User: The target is a bacterial galactosyldiacylglycerol synthase, or possibly one domain of it.

Target sequence: MITLKNKDTSETIGEITEAQLQFLRDQLEEESLEDNNYWLNRAMLEVLREQGADAELLKLLESAMASKDDIEIEW

Starting nanobody, numbered sequentially: EVQLVESGGGLVQAGGSLRLSCAASGFTFIPAYTYWYRQAPGKEREWVAAISRRGRIYYADSVKGRFTISRDNSKNTVYLQMNSLKPEDTAVYYCNVVYRDSSGRMRSYWGQGTQVTVSS

All structures and outcomes here are computed by a structural model and remain unverified by measurement.

In the nanobody, Ala32 has no steady contact, Tyr35 hydrogen-bonds to target Asn41 and packs against Ala43 and Met44, and Ser52 hydrogen-bonds to target Glu29. Does A32T/Y35M/S52T raise, lower or preserve binding?

Reply: It raises predicted binding, so this mutant becomes the parent. Thr32 hydrogen-bonds to target Glu31, and both threonines pack against Glu29, with Thr52 keeping serine's bond. Met35 retains the helix contacts, while binder Tyr37 takes over bonding to Asn41. Threonine's extra packing plausibly helps, though no substitution is isolated.

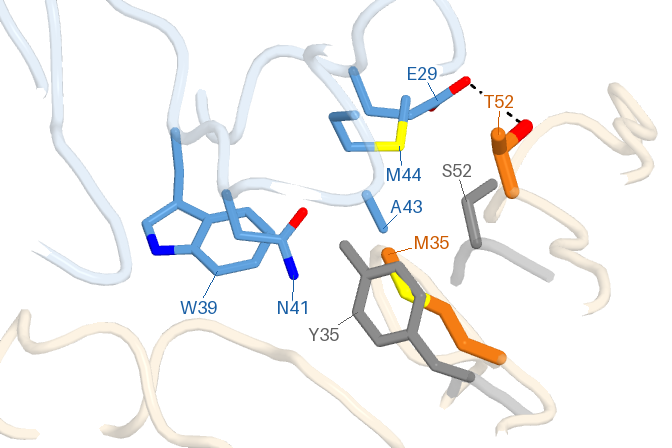
Y35M and S52T near target Glu29, Asn41, Ala43 and Met44, with old side chains gray, new ones orange and target residues blue. Only one of the repeated predictions is pictured each time, with dashes for its possible hydrogen bonds; the text goes by what most predictions agree on, which may be fewer bonds.

User: Arg54 forms salt bridges with target Glu29 and Glu30, and Arg100 with Glu72. Tyr58 hydrogen-bonds to target Gln27 and touches Val47 and Gln51. True or false: R54Y/Y58N/R100Y binds less well than the parent.

Reply: True, predicted binding falls sharply. The tyrosines still pack but form no salt bridges, and Asn58 keeps only target Val47. Losing both charge pairing and the Gln27 bonds probably hurts.

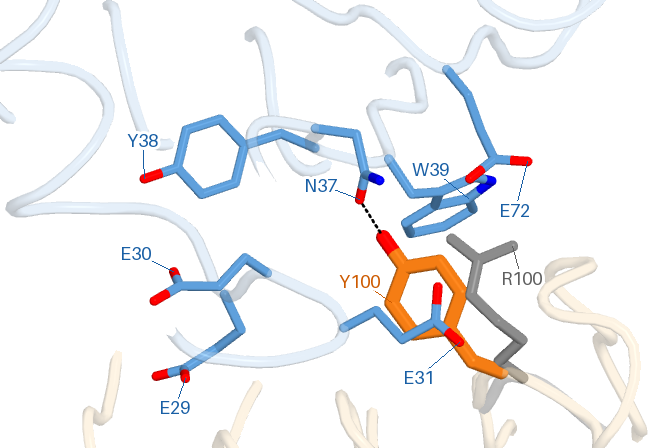
R100Y beside target Glu31, Asn37 and Glu72.

User: Tyr33 bonds to the target's Glu29 backbone and packs against Trp39 and Met44. Arg56 bonds to the target's Asp26 backbone and pairs with Glu29. With Y33E/R56H, does binding drop?

Reply: Yes, steeply in the prediction, with no reliable placement of the binder. A carboxylate probably suits neither the nonpolar patch nor the neighbouring acids.

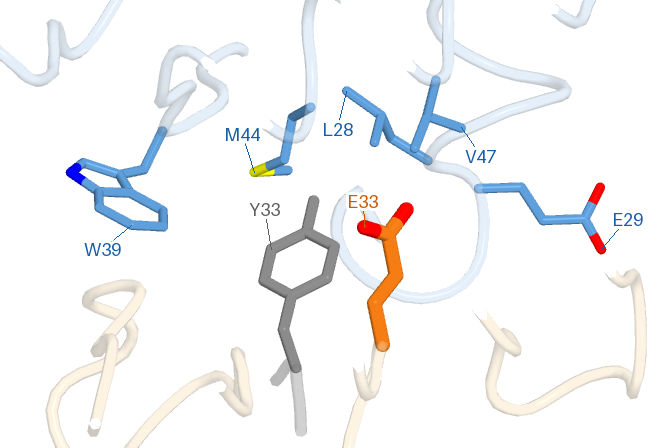
Y33E near target Glu29, Trp39 and Met44.

User: Val98 rests against target Trp39, and Ser108 has no lasting contact. Does V98A/S108E change the binder's hold?

Reply: Yes, it is predicted to hold better and becomes the new parent. Both new residues touch target Trp39, and Glu108 hydrogen-bonds to Asn41 despite lying near the like-charged Asp70. Glutamate's reach may explain the gain, perhaps with alanine making room.

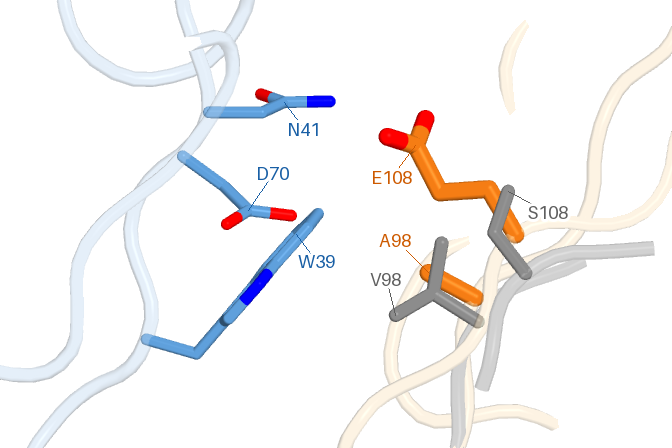
S108E and V98A near target Trp39, Asn41 and Asp70.

User: Thr32 touches target Glu29 and bonds to Glu31, Tyr33 spans Glu29, Trp39 and Met44, and Tyr59 grazes Glu50. Would T32Y/Y33H/Y59W bind differently from the parent?

Reply: Yes, more weakly, as modelled. Tyr32 picks up the target's Glu29 backbone, but His33 keeps only Trp39, and Trp59 adds nothing. Lost packing on Met44 may contribute.

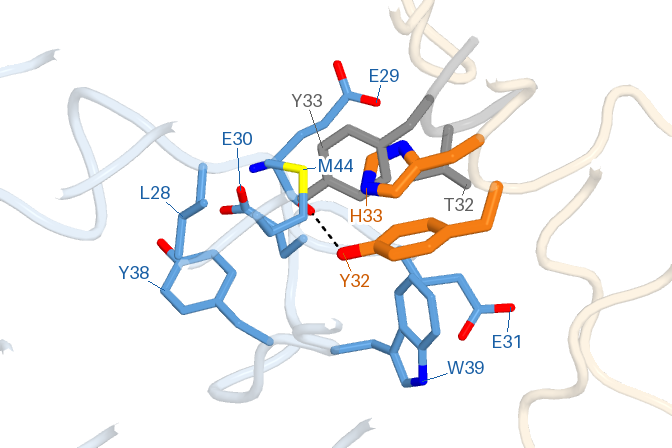
T32Y and Y33H near target Glu29, Glu31, Trp39 and Met44.

User: Arg54 and Arg56 both pair with target Glu29, and Tyr58 bonds to Gln27. Does R54Q/R56F/Y58F raise, lower or preserve binding?

Reply: It lowers predicted binding. Gln54 still hydrogen-bonds to target Glu29, but Phe56 only brushes Asp26, and Phe58 packs without bonding to Gln27. This stretch seems to need polar partners.

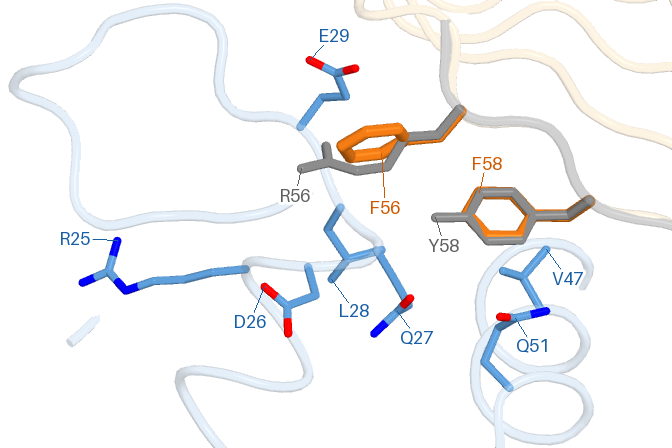
Y58F and R56F near target Asp26, Gln27, Glu29 and Val47.

User: Tyr33 bonds to the target's Glu29 backbone, while Tyr59 hardly reaches Glu50. True or false: Y33F/Y59F binds less well.

Reply: True, in the prediction. Phe33 keeps target Trp39 and Met44 but loses Glu29, while Phe59 stays peripheral. That points to Tyr33's hydroxyl mattering alongside its ring.

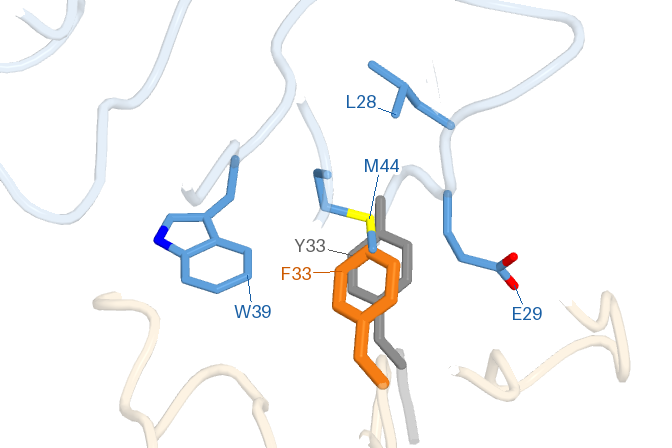
Y33F beside target Glu29, Trp39 and Met44.

User: Tyr33 lies against target Trp39 and Met44, Arg53 pairs with Glu31, and Arg100 with Glu72. With Y33D/R53Y/R100S, does binding drop?

Reply: Yes, predicted binding plunges, and no dependable complex emerges. Removing a ring and two positive charges while adding an acid likely suits this acidic surface poorly.

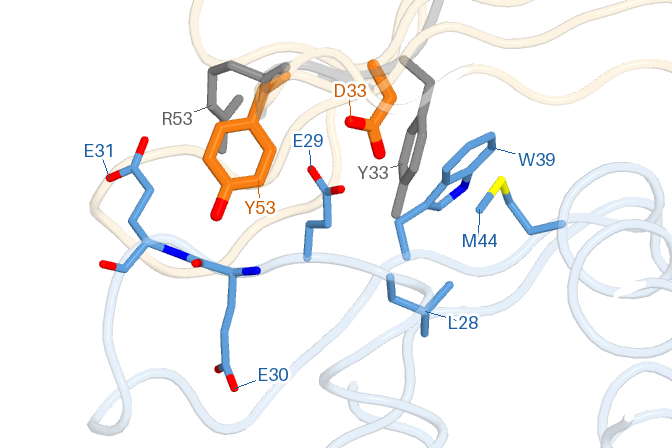
Y33D and R53Y near target Glu29, Glu31, Trp39 and Met44.

User: Thr32 bonds to target Glu31, and Tyr58 reaches Gln27, Val47 and Gln51. Does T32N/Y58V change the hold?

Reply: Yes, the modelled hold is far weaker. Asn32 merely skims target Glu30, Val58 touches Ala43 and Val47, and binder Tyr33 loses its backbone bond. Valine cannot replace tyrosine's hydrogen bonds, which may unsettle neighbouring contacts.

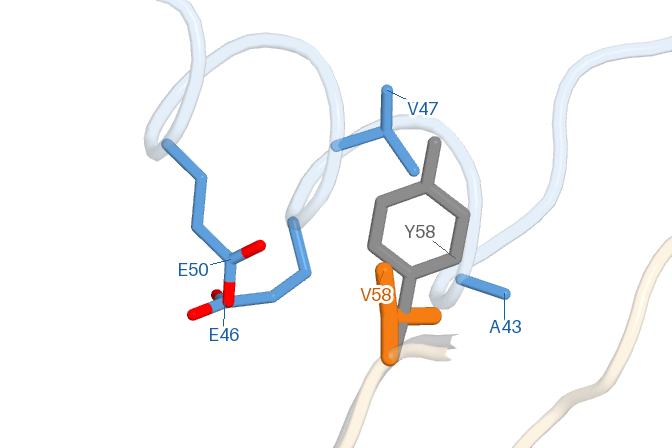
Y58V near target Ala43 and Val47, with the old binder laid onto the new pose.

User: Neither Phe29 nor Tyr99 of the binder steadily touches the target. Would F29S/Y99D bind differently?

Reply: No, predicted binding is essentially unchanged, probably because both positions stay off the interface. The parent stays.

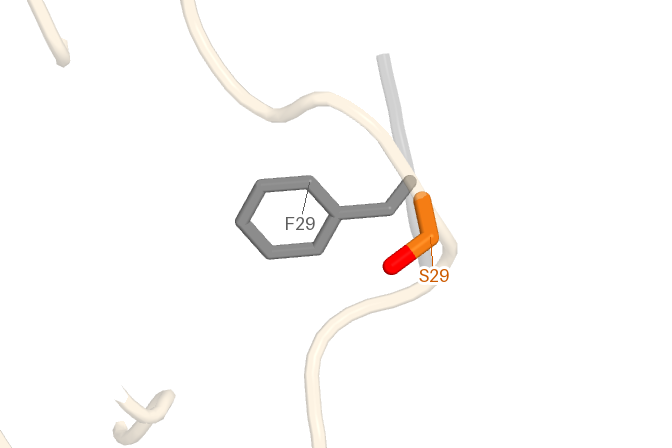
F29S, with no target residue close enough to draw.

User: Tyr58 bonds to target Gln27, while Glu108 bonds to Asn41 and touches Trp39. Does Y58S/E108P raise, lower or preserve binding?

Reply: It greatly lowers predicted binding, and the binder shifts. Ser58 bonds to target Glu50 instead, Pro108 keeps only Trp39, and binder Thr32 and Tyr33 slide from Glu29 to Leu28. The lost hydrogen bonds may have held the orientation.

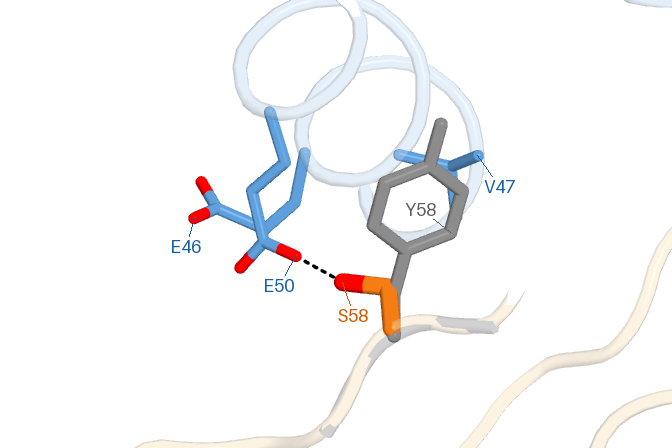
Y58S near target Val47 and Glu50, with the old binder laid onto the new pose.

User: Arg53 pairs with target Glu31, and Arg54 with Glu29 and Glu30. True or false: R53N/R54E binds less well.

Reply: False, it is predicted to bind about as well, though the parent is kept. The salt bridges vanish and Glu54 sits beside target Glu29. The contacts don't explain this tolerance; perhaps water screens these charges.

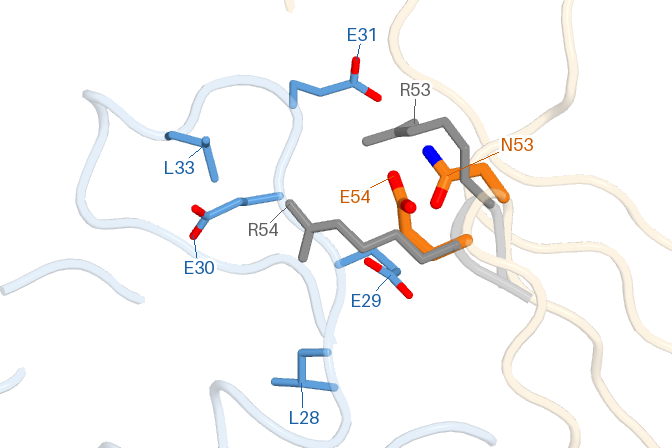
R54E and R53N near target Glu29, Glu30 and Glu31.

User: Thr32 bonds to target Glu31, Tyr58 to Gln27, and Arg100 pairs with Glu72. With T32M/Y58F/R100F, does binding drop?

Reply: Yes, the computed drop is large. All three replacements still pack, but those polar links are gone, suggesting that nonpolar bulk cannot stand in for them.

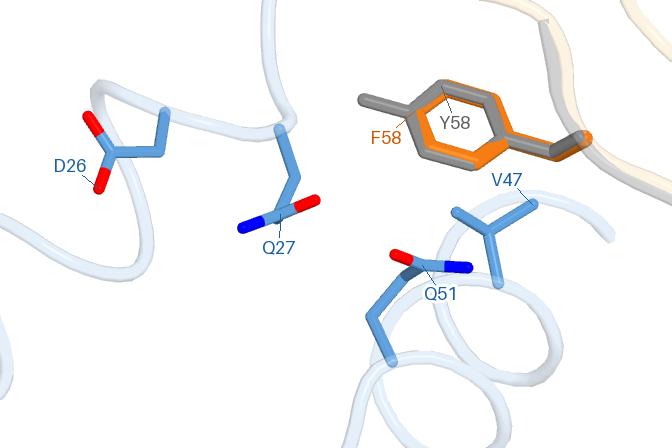
Y58F near target Gln27, Val47 and Gln51.

User: Arg56 engages target Asp26 and Glu29, and Glu108 engages Trp39 and Asn41. Does R56T/E108D change the hold?

Reply: Yes, it is predicted to loosen greatly. Neither replacement makes steady contact. Aspartate keeps glutamate's charge, so length seems to matter at 108, though Thr56 may account for much of the loss.

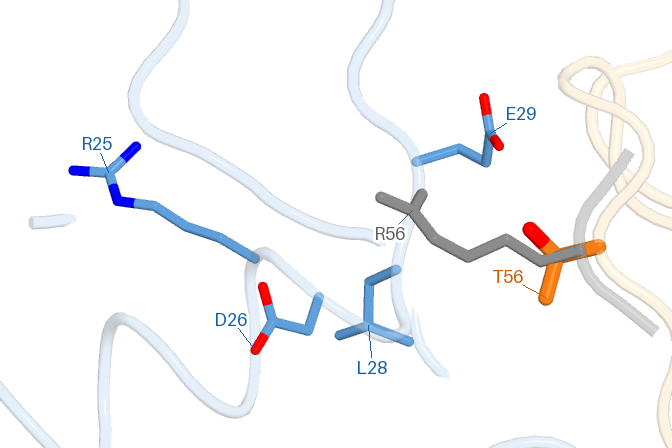
R56T near target Asp26 and Glu29.

User: Arg53 and Arg54 form salt bridges with the target's Glu29–Glu31 loop. Would R53K/R54G bind differently?

Reply: No, the prediction is about level, and the parent remains. Lys53 scarcely contacts the loop, while Gly54 keeps the backbone bond to target Glu29. Again these arginine side chains look dispensable.

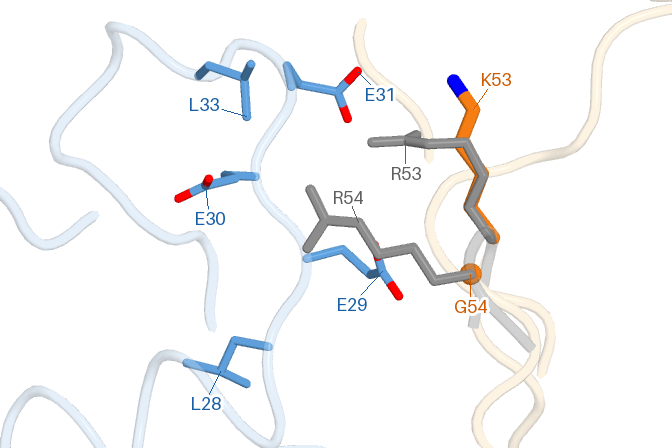
R54G and R53K near target Glu29, Glu30 and Glu31.

User: Tyr33 contacts target Glu29, Trp39 and Met44, Arg53 pairs with Glu31, and Tyr59 grazes Glu50. Does Y33I/R53H/Y59R raise, lower or preserve binding?

Reply: It lowers predicted binding drastically, leaving no trustworthy pose. Since position 53 tolerates other changes and 59 is peripheral, the likeliest cause is isoleucine lacking tyrosine's ring and hydroxyl.

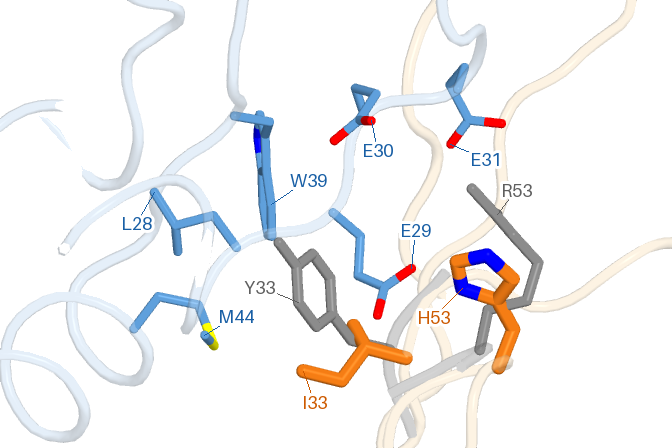
Y33I and R53H near target Glu29, Trp39 and Met44, with the mutant laid onto the parent's pose.

User: Arg56 bonds to the target's Asp26 backbone and pairs with Glu29, and Ala98 touches Trp39. True or false: R56K/A98F binds less well.

Reply: True, as modelled. Lys56 only brushes target Asp26 and Gln27, so charge alone seems insufficient. Phe98 still touches Trp39 but may crowd binder Tyr37, which loses target Asn41 and Ala43.

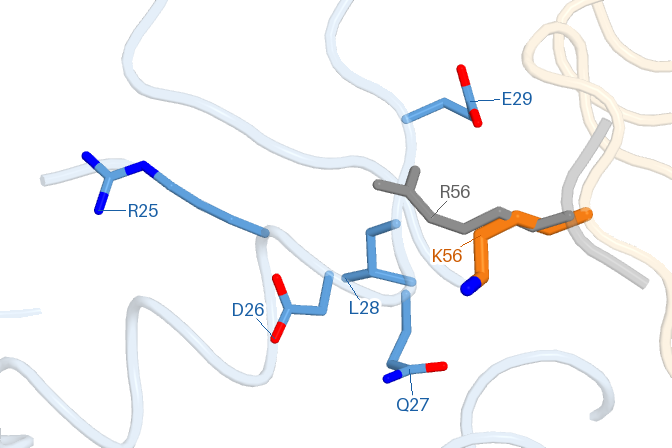
R56K near target Asp26, Gln27 and Glu29.

User: Which design is best overall, and what does this target want?

Reply: The best carries A32T/Y35M/S52T/V98A/S108E and is predicted to bind far better than the start.

Final sequence: EVQLVESGGGLVQAGGSLRLSCAASGFTFIPTYTMWYRQAPGKEREWVAAITRRGRIYYADSVKGRFTISRDNSKNTVYLQMNSLKPEDTAVYYCNVAYRDSSGRMREYWGQGTQVTVSS

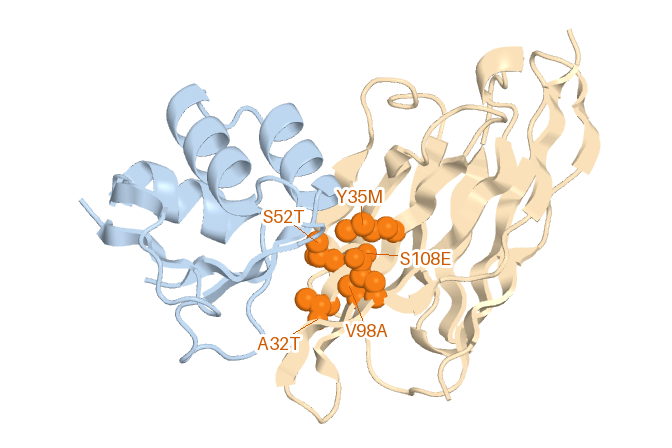
The whole final complex, target pale blue and binder pale orange, with side chains that differ from the start as orange spheres.

The predictions favor tyrosines at binder positions 33 and 58, each combining packing with hydrogen bonding. Tyr33 links the target's Glu29 backbone to Trp39 and Met44, while Tyr58 links Gln27 to Val47 and Gln51. They also favor arginine at 56, for target Asp26 and Glu29, and at 100, for Glu72.

Around this core, the favored residues are threonines at 32 and 52 against the target's acidic loop, methionine at 35 on its helix, small alanine at 98 beside Trp39, and glutamate at 108 reaching Asn41. Binder positions 29, 53, 54 and 99 appear tolerant.

Because substitutions come in groups, individual roles are inferred. Still, the predictions argue against acids at 33, removing either key tyrosine's ring or hydroxyl, shortening 56 or 108, and trading polar links for nonpolar bulk.